A binder to this HicA family toxin, from the type II toxin-antitoxin system of a Deltaproteobacteria bacterium, must cover a chemically mixed site. Helices and loops place nonpolar side chains beside charged groups and exposed backbone, and any polar group that is stripped of water needs a partner in return. The binder here is a nanobody of 124 residues. All structures and effects on binding are a prediction model's estimates, presumably reasonable, and none has been measured.

The target sequence is: MNYTGKHLTKAALKLGYMIKEGGKHILVFDPTTGRLISIFPRGKIKKKGTLAAILKQLGVTEAELKNLI

The starting nanobody is: QVQLVESGGGLVQPGGSLRLSCAASGFTIDTLAYGWFRQDPGKEREFVAALRGTDDTTAYADSVKGRFTISRDNAKNTLYLQMNNPKPEDTAVYYCARALGVRLVTSPEDYAYWGQGTQVTVSS

Co-folded model of the target and the binder:
């Protein structure tokens, strides 16, 4: 399955994170601490290693991501 | 594979102490929310304590405040429940749980993943 930054944004919002758009990238913050959690592009996530890193930062598995989008 | 494994249960005397552990695998506990619940036979699961992974904000059931402490060790990816001064009414199967969200929640319906439980028995 090809995931995009829009898919990841939908999941992050359902998890309760805060989202800000910074040009070509989407930034994900913890709303309570203000700490930056993850950054990803709006478009397709091309590398498998990049997707794995983003999911780890969000605290979820790919199976959980599929259920959130 | 998301997995939560409780350990450390057993028999304890009133006024003693016991520490429960919840080893997490398949995810890291440095974000989202986590909790401890307990259940008597034939009853629904009861909230005990919860912790936010991002900042260690905690909540406790009134019946355990001042006696139980939820904590975690991110390096060991493990959640804890320190049970001080337990009472016979604390006898139950204790479960750790993971919510799919960063909000601190206290209802079992808000938790998506559960361990298998560990029995705590407080002698009378």
């Amino acid at each position: 399955m090809n995931y995009t930054g829009k898919h990841l944004t939908k999941a992050a919002l359902k998890l309760g994170y805060m989202i800000k758009e910074g040009g070509k990238h989407i930034l994900v913050f913890d709303p309570t601490t203000g700490r930056l959690i993850s950054i990803f592009p709006r478009g397709k996530i091309k590398k498998k290693g990049t997707l794995a890193a983003i999911l780890k930062q969000l605290g979820v598995t790919e199976a959980e991501l599929k259920n959130l989008i | 594979q998301v997995q939560l494994v409780e350990s450390g249960g057993g028999l304890v005397q009133p006024g003693g102490s016991l520490r429960l552990s919840c080893a997490a695998s398949g995810f890291t506990i440095d974000t989202l929310a986590y909790g401890w619940f307990r259940q008597d036979p034939g009853k629904e699961r009861e909230f005990v304590a919860a912790l936010r992974g991002t900042d260690d904000t905690t909540a406790y059931a009134d019946s355990v405040k001042g006696r139980f402490t939820i904590s975690r060790d991110n390096a060991k990816n493990t959640l804890y429940l320190q049970m001080n001064n337990p009472k016979p009414e604390d006898t139950a199967v204790y479960y750790c749980a993971r919510a799919l969200g960063v909000r601190l929640v206290t209802s079992p319906e808000d938790y998506a993943y559960w361990g298998q439980g560990t029995q705590v028995t407080v002698s009378s």

Residues are numbered sequentially along each chain, without antibody conventions.

## Lysine at 54

The first variant has lysine in place of Thr54, a CDR2 residue that hydrogen bonds to and packs against target Asp30. Its predicted binding is greatly impaired. The lysine only grazes target Asp30 and Ile37, and although CDR3 gains contacts, binder Thr31, Asp55 and Arg98 lose some. A long, flexible cation apparently replaces a close fit without finding a salt bridge.

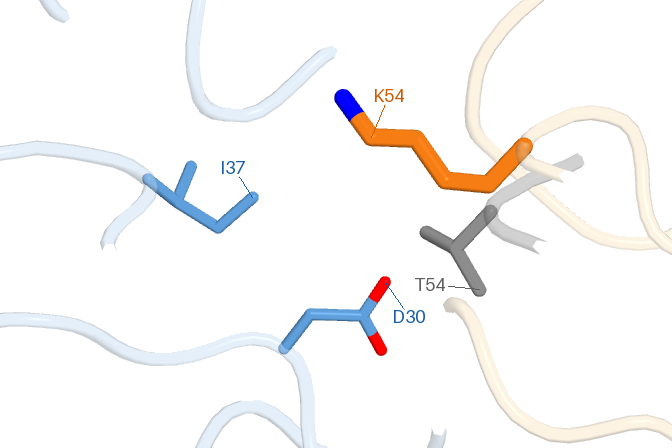
Lysine in place of Thr54 near target Asp30 and Ile37, with the old side chain gray, the new one orange and target residues blue. Only one of the repeated predictions is pictured each time, with dashes for its possible hydrogen bonds; the text follows the consensus of the predictions, so the two can differ.

## Lysine at 31, isoleucine at 55

Lysine in place of Thr31, in CDR1, is paired with isoleucine in place of Asp55, in CDR2. The threonine hydrogen bonds to target Tyr17, and the aspartate rests on target Thr33. The computed verdict is much worse binding. No reliable arrangement of the complex emerges, so neither mutation can be singled out.

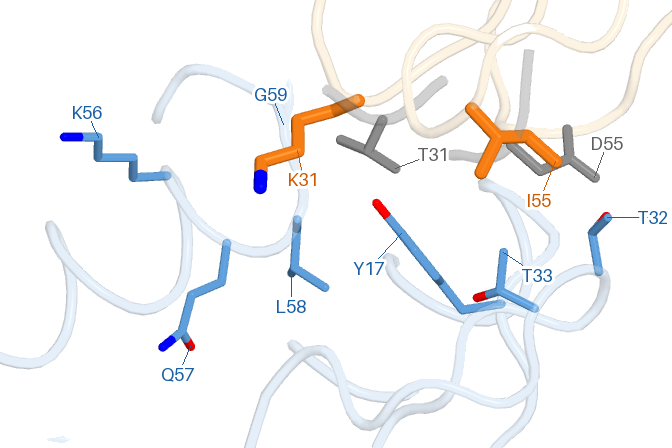
Lysine in place of Thr31 and isoleucine in place of Asp55, with target Tyr17, Thr33 and Lys56 to Gly59.

## Glycine at 32, aspartate at 102

This variant has glycine in place of Leu32 and aspartate in place of Val102. The CDR1 leucine brushes several residues around target Gly59, while the CDR3 valine bonds backbone to backbone with target Leu15 and packs on Gly16 and Tyr17. The predicted outcome is a loss. The nanobody shifts, and Asp102 forms a salt bridge with target Arg35, which also comes close to binder Arg52. The new ion pair may not repay that repulsion and the lost packing.

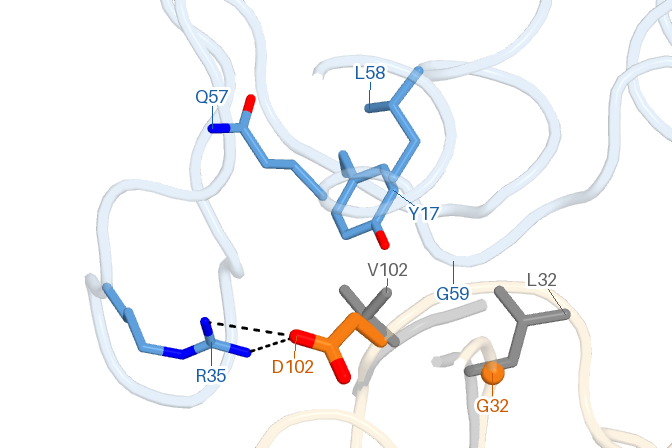
Aspartate in place of Val102 and glycine in place of Leu32 near target Tyr17, Arg35 and Gly59, with the old binder laid onto the new pose.

## Arginine at 55

Arginine in place of Asp55 reverses the charge of the residue lying against target Thr33. The variant behaves as a compromised binder in the model. Arg55 finds no lasting partner, and binder Thr54 loses its hold on target Asp30, suggesting a disturbance of the surrounding loop.

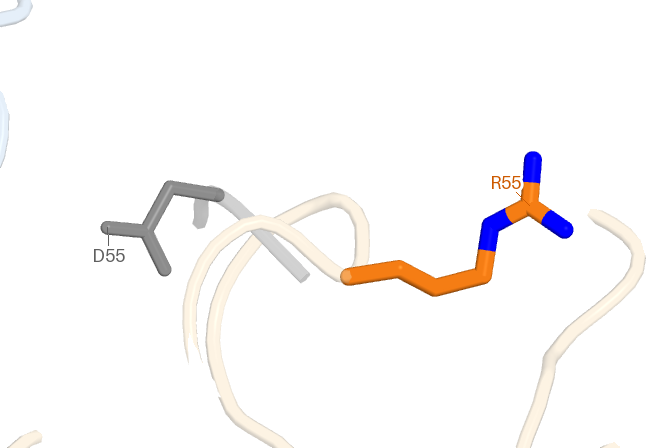
Arginine in place of Asp55, with the old binder laid onto the new pose and no target residue near enough to draw.

## Histidine at 52

Arg52 of CDR2 forms a salt bridge with target Asp30 and both hydrogen bonds to and packs against target Thr32. Scoring histidine in place of Arg52 predicts far poorer binding. The histidine still hydrogen bonds to that aspartate and touches Thr32, but it is shorter and mostly neutral, so the missing ion pair is the likely cost.

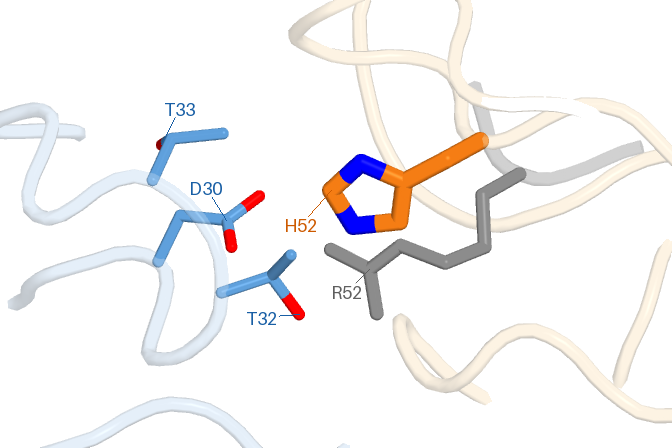
Histidine in place of Arg52, beside target Asp30, Thr32 and Thr33.

## Leucine at 27, glutamine at 55

Leucine in place of Phe27, a CDR1 residue that skims target Gly59, accompanies glutamine in place of Asp55, the neighbour of target Thr33. Binding is predicted to be impaired. Leu27 packs on target Val60, but Gln55 makes no stable contact and binder Thr54 again leaves target Asp30. The resemblance to the Arg55 variant hints at a CDR2 effect, though the mutations are not separated.

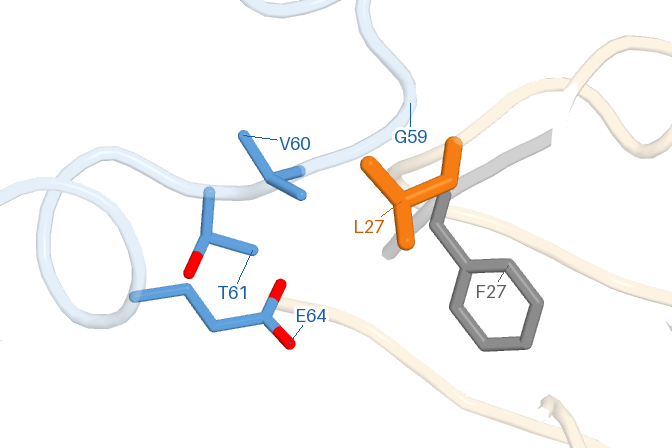
Leucine in place of Phe27, near target Gly59, Val60, Thr61 and Glu64.

## Aspartate at 52 and 100

Aspartate in place of Arg52 alters the partner of target Asp30, and aspartate in place of Leu100 alters a CDR3 residue packed on target Leu15 and Glu64. The modelled verdict is sharply worsened binding. The complex has no dependable geometry, plausibly because each new carboxylate would face an acidic target residue.

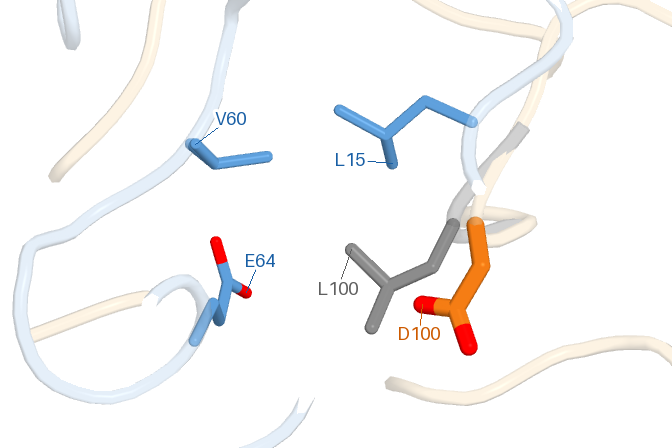
Aspartate in place of Leu100 near target Leu15, Val60 and Glu64, with the variant laid onto the earlier pose.

## Serine at 33, leucine at 54

Here serine in place of Ala33, a CDR1 residue without a regular target contact, joins leucine in place of Thr54, which hydrogen bonds to target Asp30. The predicted outcome is an improvement, and both mutations are carried forward. Leu54 packs on the aspartate without that bond, while Ser33 stays clear of the target. Binder Leu32 now packs on target Gly59, and binder Leu100 on target Leu68. Better nonpolar packing may outweigh lost hydrogen bonding, although an indirect contribution from the serine remains possible.

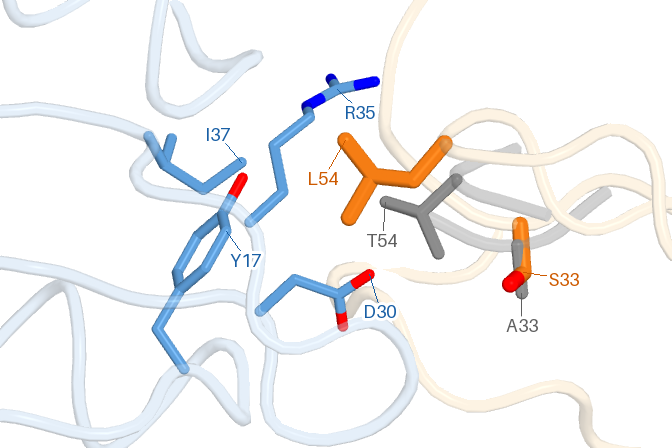
Leucine in place of Thr54 and serine in place of Ala33, with target Tyr17, Asp30, Arg35 and Ile37.

## Methionine at 55, threonine at 101

Methionine in place of Asp55, which rests on target Thr33, comes with threonine in place of Gly101, a CDR3 residue at the fringe of target Leu15. The variant is modelled as about equivalent to the best design so far and is not retained. Met55 preserves the packing and Thr101 hydrogen bonds to the Leu15 backbone, but binder Leu100 loses packing, so gains and losses may cancel.

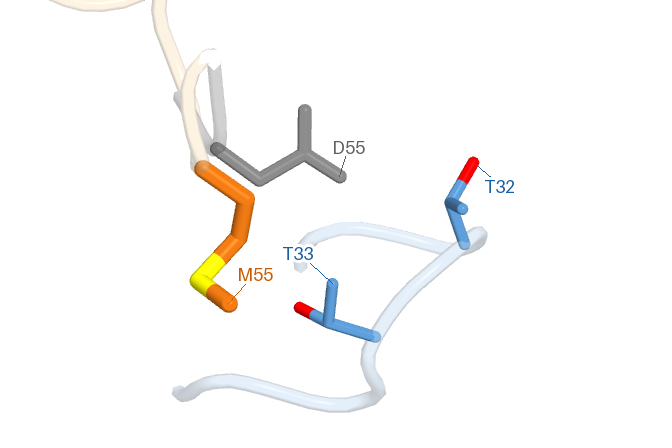
Methionine in place of Asp55, beside target Thr32 and Thr33.

## Tryptophan at 54, arginine at 100

Tryptophan in place of Leu54 enlarges the residue against target Asp30, while arginine in place of Leu100 puts a charge against target Leu15, Glu64 and Leu68. Scoring suggests much poorer binding in the model. No credible complex is obtained. The indole may be too bulky, or the arginine unsuited to its partly nonpolar surroundings.

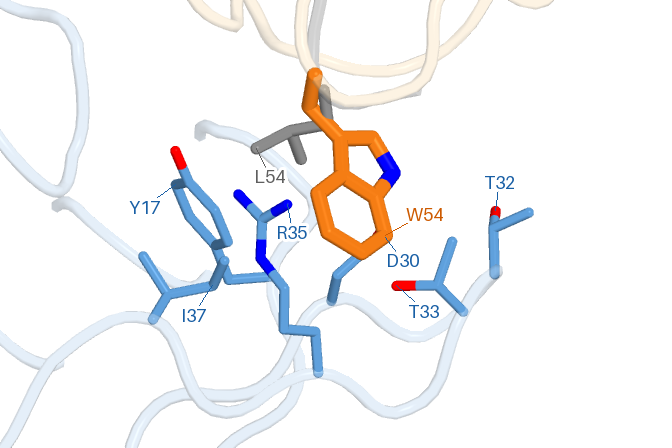
Tryptophan in place of Leu54 near target Asp30, Arg35 and Ile37, with the variant laid onto the earlier pose.

## Phenylalanine at 101

Phenylalanine in place of Gly101 adds a ring where the binder scarcely reaches target Leu15. Predicted binding is improved, and this becomes the best design so far. The ring itself only brushes target Lys14 and Leu15. Elsewhere, binder Thr31 bonds to the backbone of target Gly59 and Leu54 packs on target Ile37, while CDR2 releases target Thr32 and Thr33. The benefit may be indirect, perhaps because replacing glycine restricts the loop.

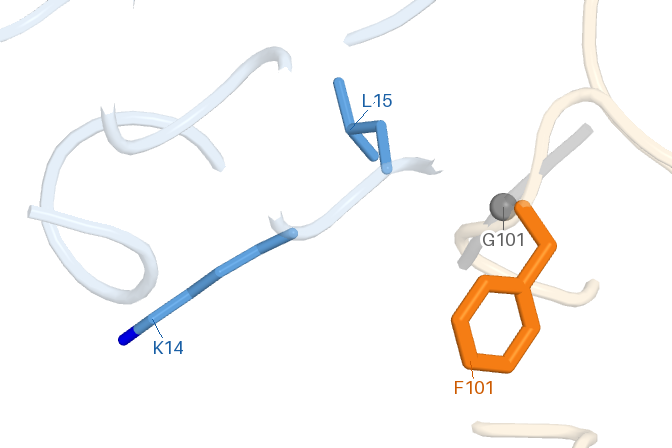
Phenylalanine in place of Gly101, near target Lys14 and Leu15.

## Phenylalanine at 100 and 113

This variant has phenylalanine in place of both Leu100 and Tyr113 in CDR3. The leucine now lies loosely among target Lys14, Leu15, Val60 and Glu64, and the tyrosine hydrogen bonds to and packs on that glutamate. The computed verdict is far worse binding. Phe100 packs on Glu64, but Phe113 loses contact. Removing the hydroxyl probably matters, although the larger side chain at 100 may share responsibility.

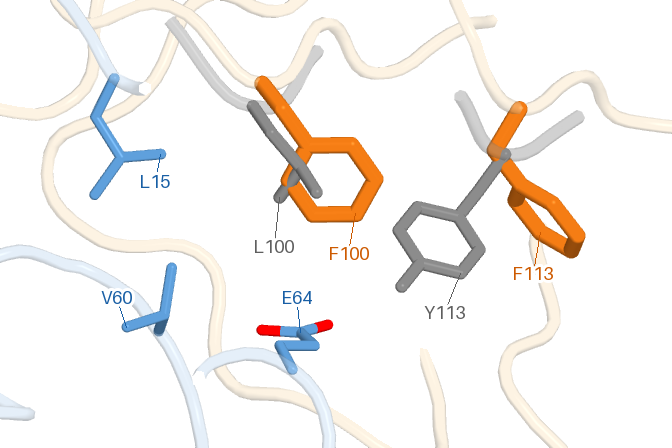
Phenylalanine in place of Leu100 and Tyr113, with target Leu15, Val60 and Glu64.

## Proline at 52

Proline in place of Arg52 changes a residue whose remaining contact is the salt bridge to target Asp30. The predicted outcome is a large loss. Proline makes no lasting contact, as might be expected of a short, uncharged ring, and may also strain the backbone.

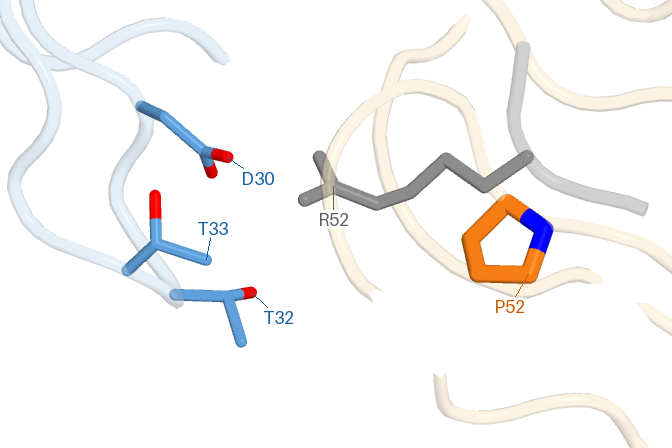
Proline in place of Arg52, with target Asp30, Thr32 and Thr33.

## Histidine at 52 in the current design

Histidine in place of Arg52, the ionic partner of target Asp30, is now tested alongside Ser33, Leu54 and Phe101. The variant behaves as a severely compromised binder in the prediction. Histidine again hydrogen bonds to the aspartate and packs on target Thr32, reinforcing the inference that these contacts cannot replace the salt bridge.

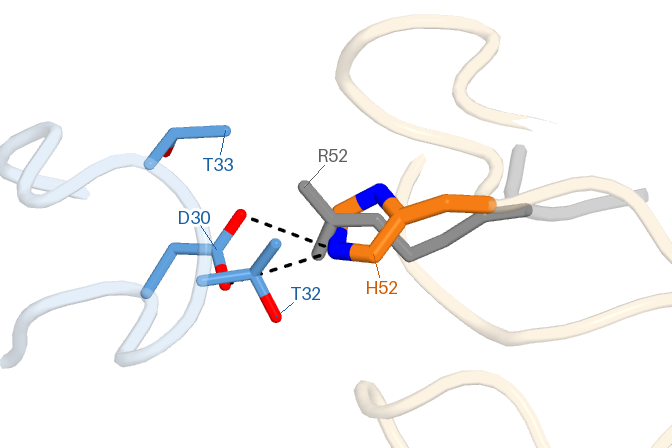
Histidine in place of Arg52, next to target Asp30, Thr32 and Thr33.

## Arginine at 32, lysine at 113

Arginine in place of Leu32, which packs on target Gly59, is combined with lysine in place of Tyr113, which bonds to target Glu64. Scoring points to far poorer predicted binding. The model cannot place the nanobody with confidence. Lysine might in principle pair with the glutamate, but exchanging both packing side chains for flexible cations seems to cost more.

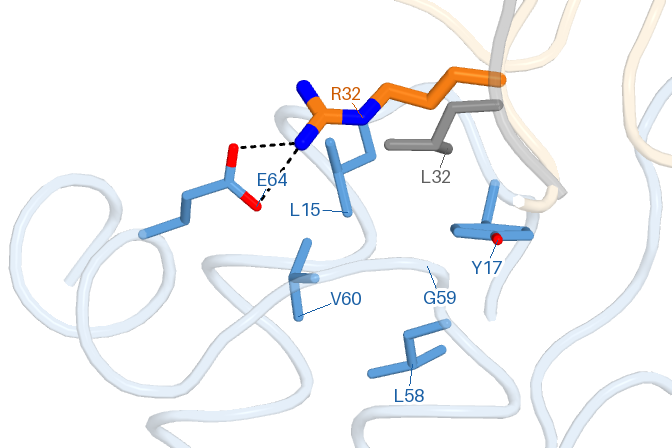
Arginine in place of Leu32, with target Leu15, Tyr17, Leu58, Gly59, Val60 and Glu64.

## Aspartate at 54, methionine at 102

Aspartate in place of Leu54, which packs on target Asp30 and Ile37, accompanies methionine in place of Val102, which lies along target Leu15 to Tyr17. Modelled binding is impaired. Met102 keeps the valine's contacts and extends to target Asp30 and Pro31, whereas Asp54 brings its negative charge close to that same aspartate. Repulsion and lost packing at 54 are the likelier explanation.

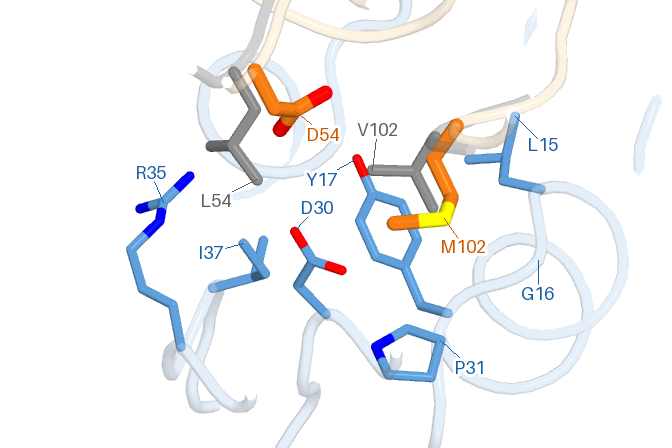
Methionine in place of Val102 and aspartate in place of Leu54, with target Tyr17, Asp30, Pro31 and Ile37.

## Asparagine at 30, leucine at 52

The nanobody's own Asp30, in CDR1, lightly touches target Lys56, while its Arg52 pairs with the target's Asp30. With asparagine in place of Asp30 and leucine in place of Arg52, the predicted verdict is much worse binding. Asn30 remains peripheral and Leu52 has no settled contact. Given the single mutations at 52, losing the salt bridge could suffice to explain this.

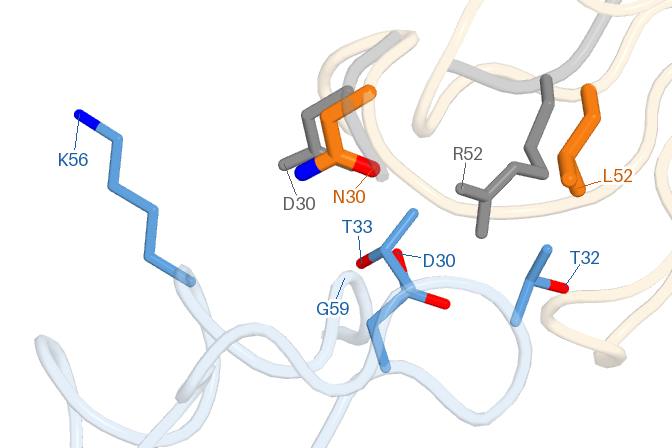
Asparagine in place of binder Asp30 and leucine in place of Arg52, with target Asp30, Thr32, Lys56 and Gly59.

## Arginine at 101, isoleucine at 102

Arginine in place of Phe101, which skims target Lys14 and Leu15, is paired with isoleucine in place of Val102, which sits on target Gly16 and Tyr17. The computed outcome is an improvement, and both are kept. Arg101 remains marginal, while Ile102 retains the valine's packing and backbone bond to target Leu15 and also reaches target Pro31. This added packing may help, even as binder Thr31 loses its hydrogen bonds to the target backbone, but neither mutation is tested alone.

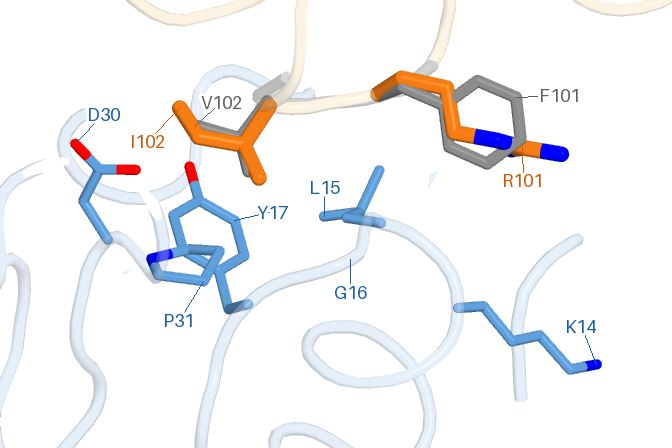
Isoleucine in place of Val102 and arginine in place of Phe101, with target Lys14 to Tyr17, Asp30 and Pro31.

## Valine at 100

Valine in place of Leu100 shortens a side chain in loose contact with target Lys14, Leu15, Val60 and Glu64. Scoring predicts far poorer binding. Val100 packs on Leu15, so the contacts do not account for the loss, and branching nearer the backbone may instead disturb CDR3.

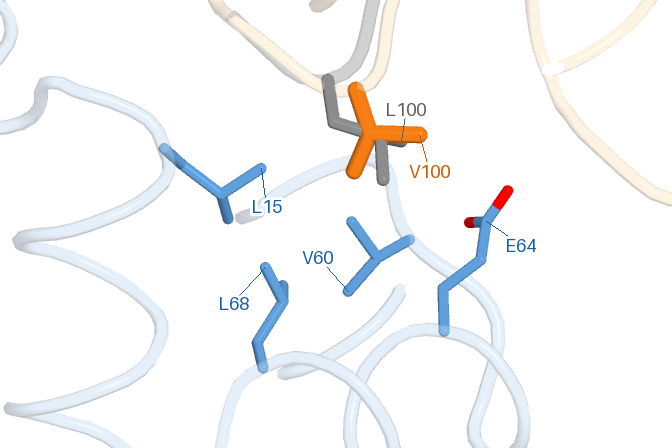
Valine in place of Leu100, with target Leu15, Val60, Glu64 and Leu68.

## The resulting design

The best design overall carries Ser33, Leu54, Arg101 and Ile102. It is predicted to bind far better than the starting nanobody, with a confidently modelled interface.

Its sequence is: QVQLVESGGGLVQPGGSLRLSCAASGFTIDTLSYGWFRQDPGKEREFVAALRGLDDTTAYADSVKGRFTISRDNAKNTLYLQMNNPKPEDTAVYYCARALRIRLVTSPEDYAYWGQGTQVTVSS

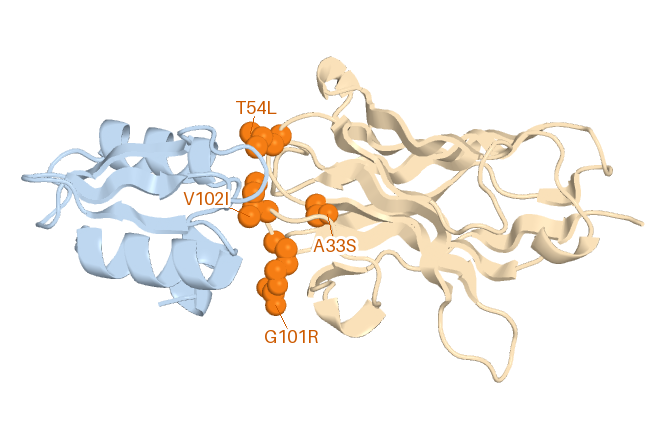
The final complex, with the target pale blue, the binder pale orange and side chains that differ from the start as orange spheres.

The predictions favor a binder that pairs with the target's acidic residues and packs closely between them. The clearest requirement is arginine at binder position 52, opposite target Asp30. Target Glu64 is held by binder Tyr113 and by Arg98, which is never varied. In CDR1, Thr31 and Leu32 lie against target Gly59, and the binder's Asp30 pairs with target Lys56.

Medium-sized aliphatic side chains are favored around these anchors: leucine at 54 against target Asp30 and Ile37, leucine at 100, and isoleucine at 102 over target Gly16, Tyr17 and Pro31, with its backbone bonded to Leu15. Position 101 accepts large side chains of quite different chemistry. The predictions argue against replacing Arg52, Leu100 or Tyr113, against charges at 32, 54 or 102, and against a carboxylate facing either acidic residue, although several of these cautions rest on paired mutations.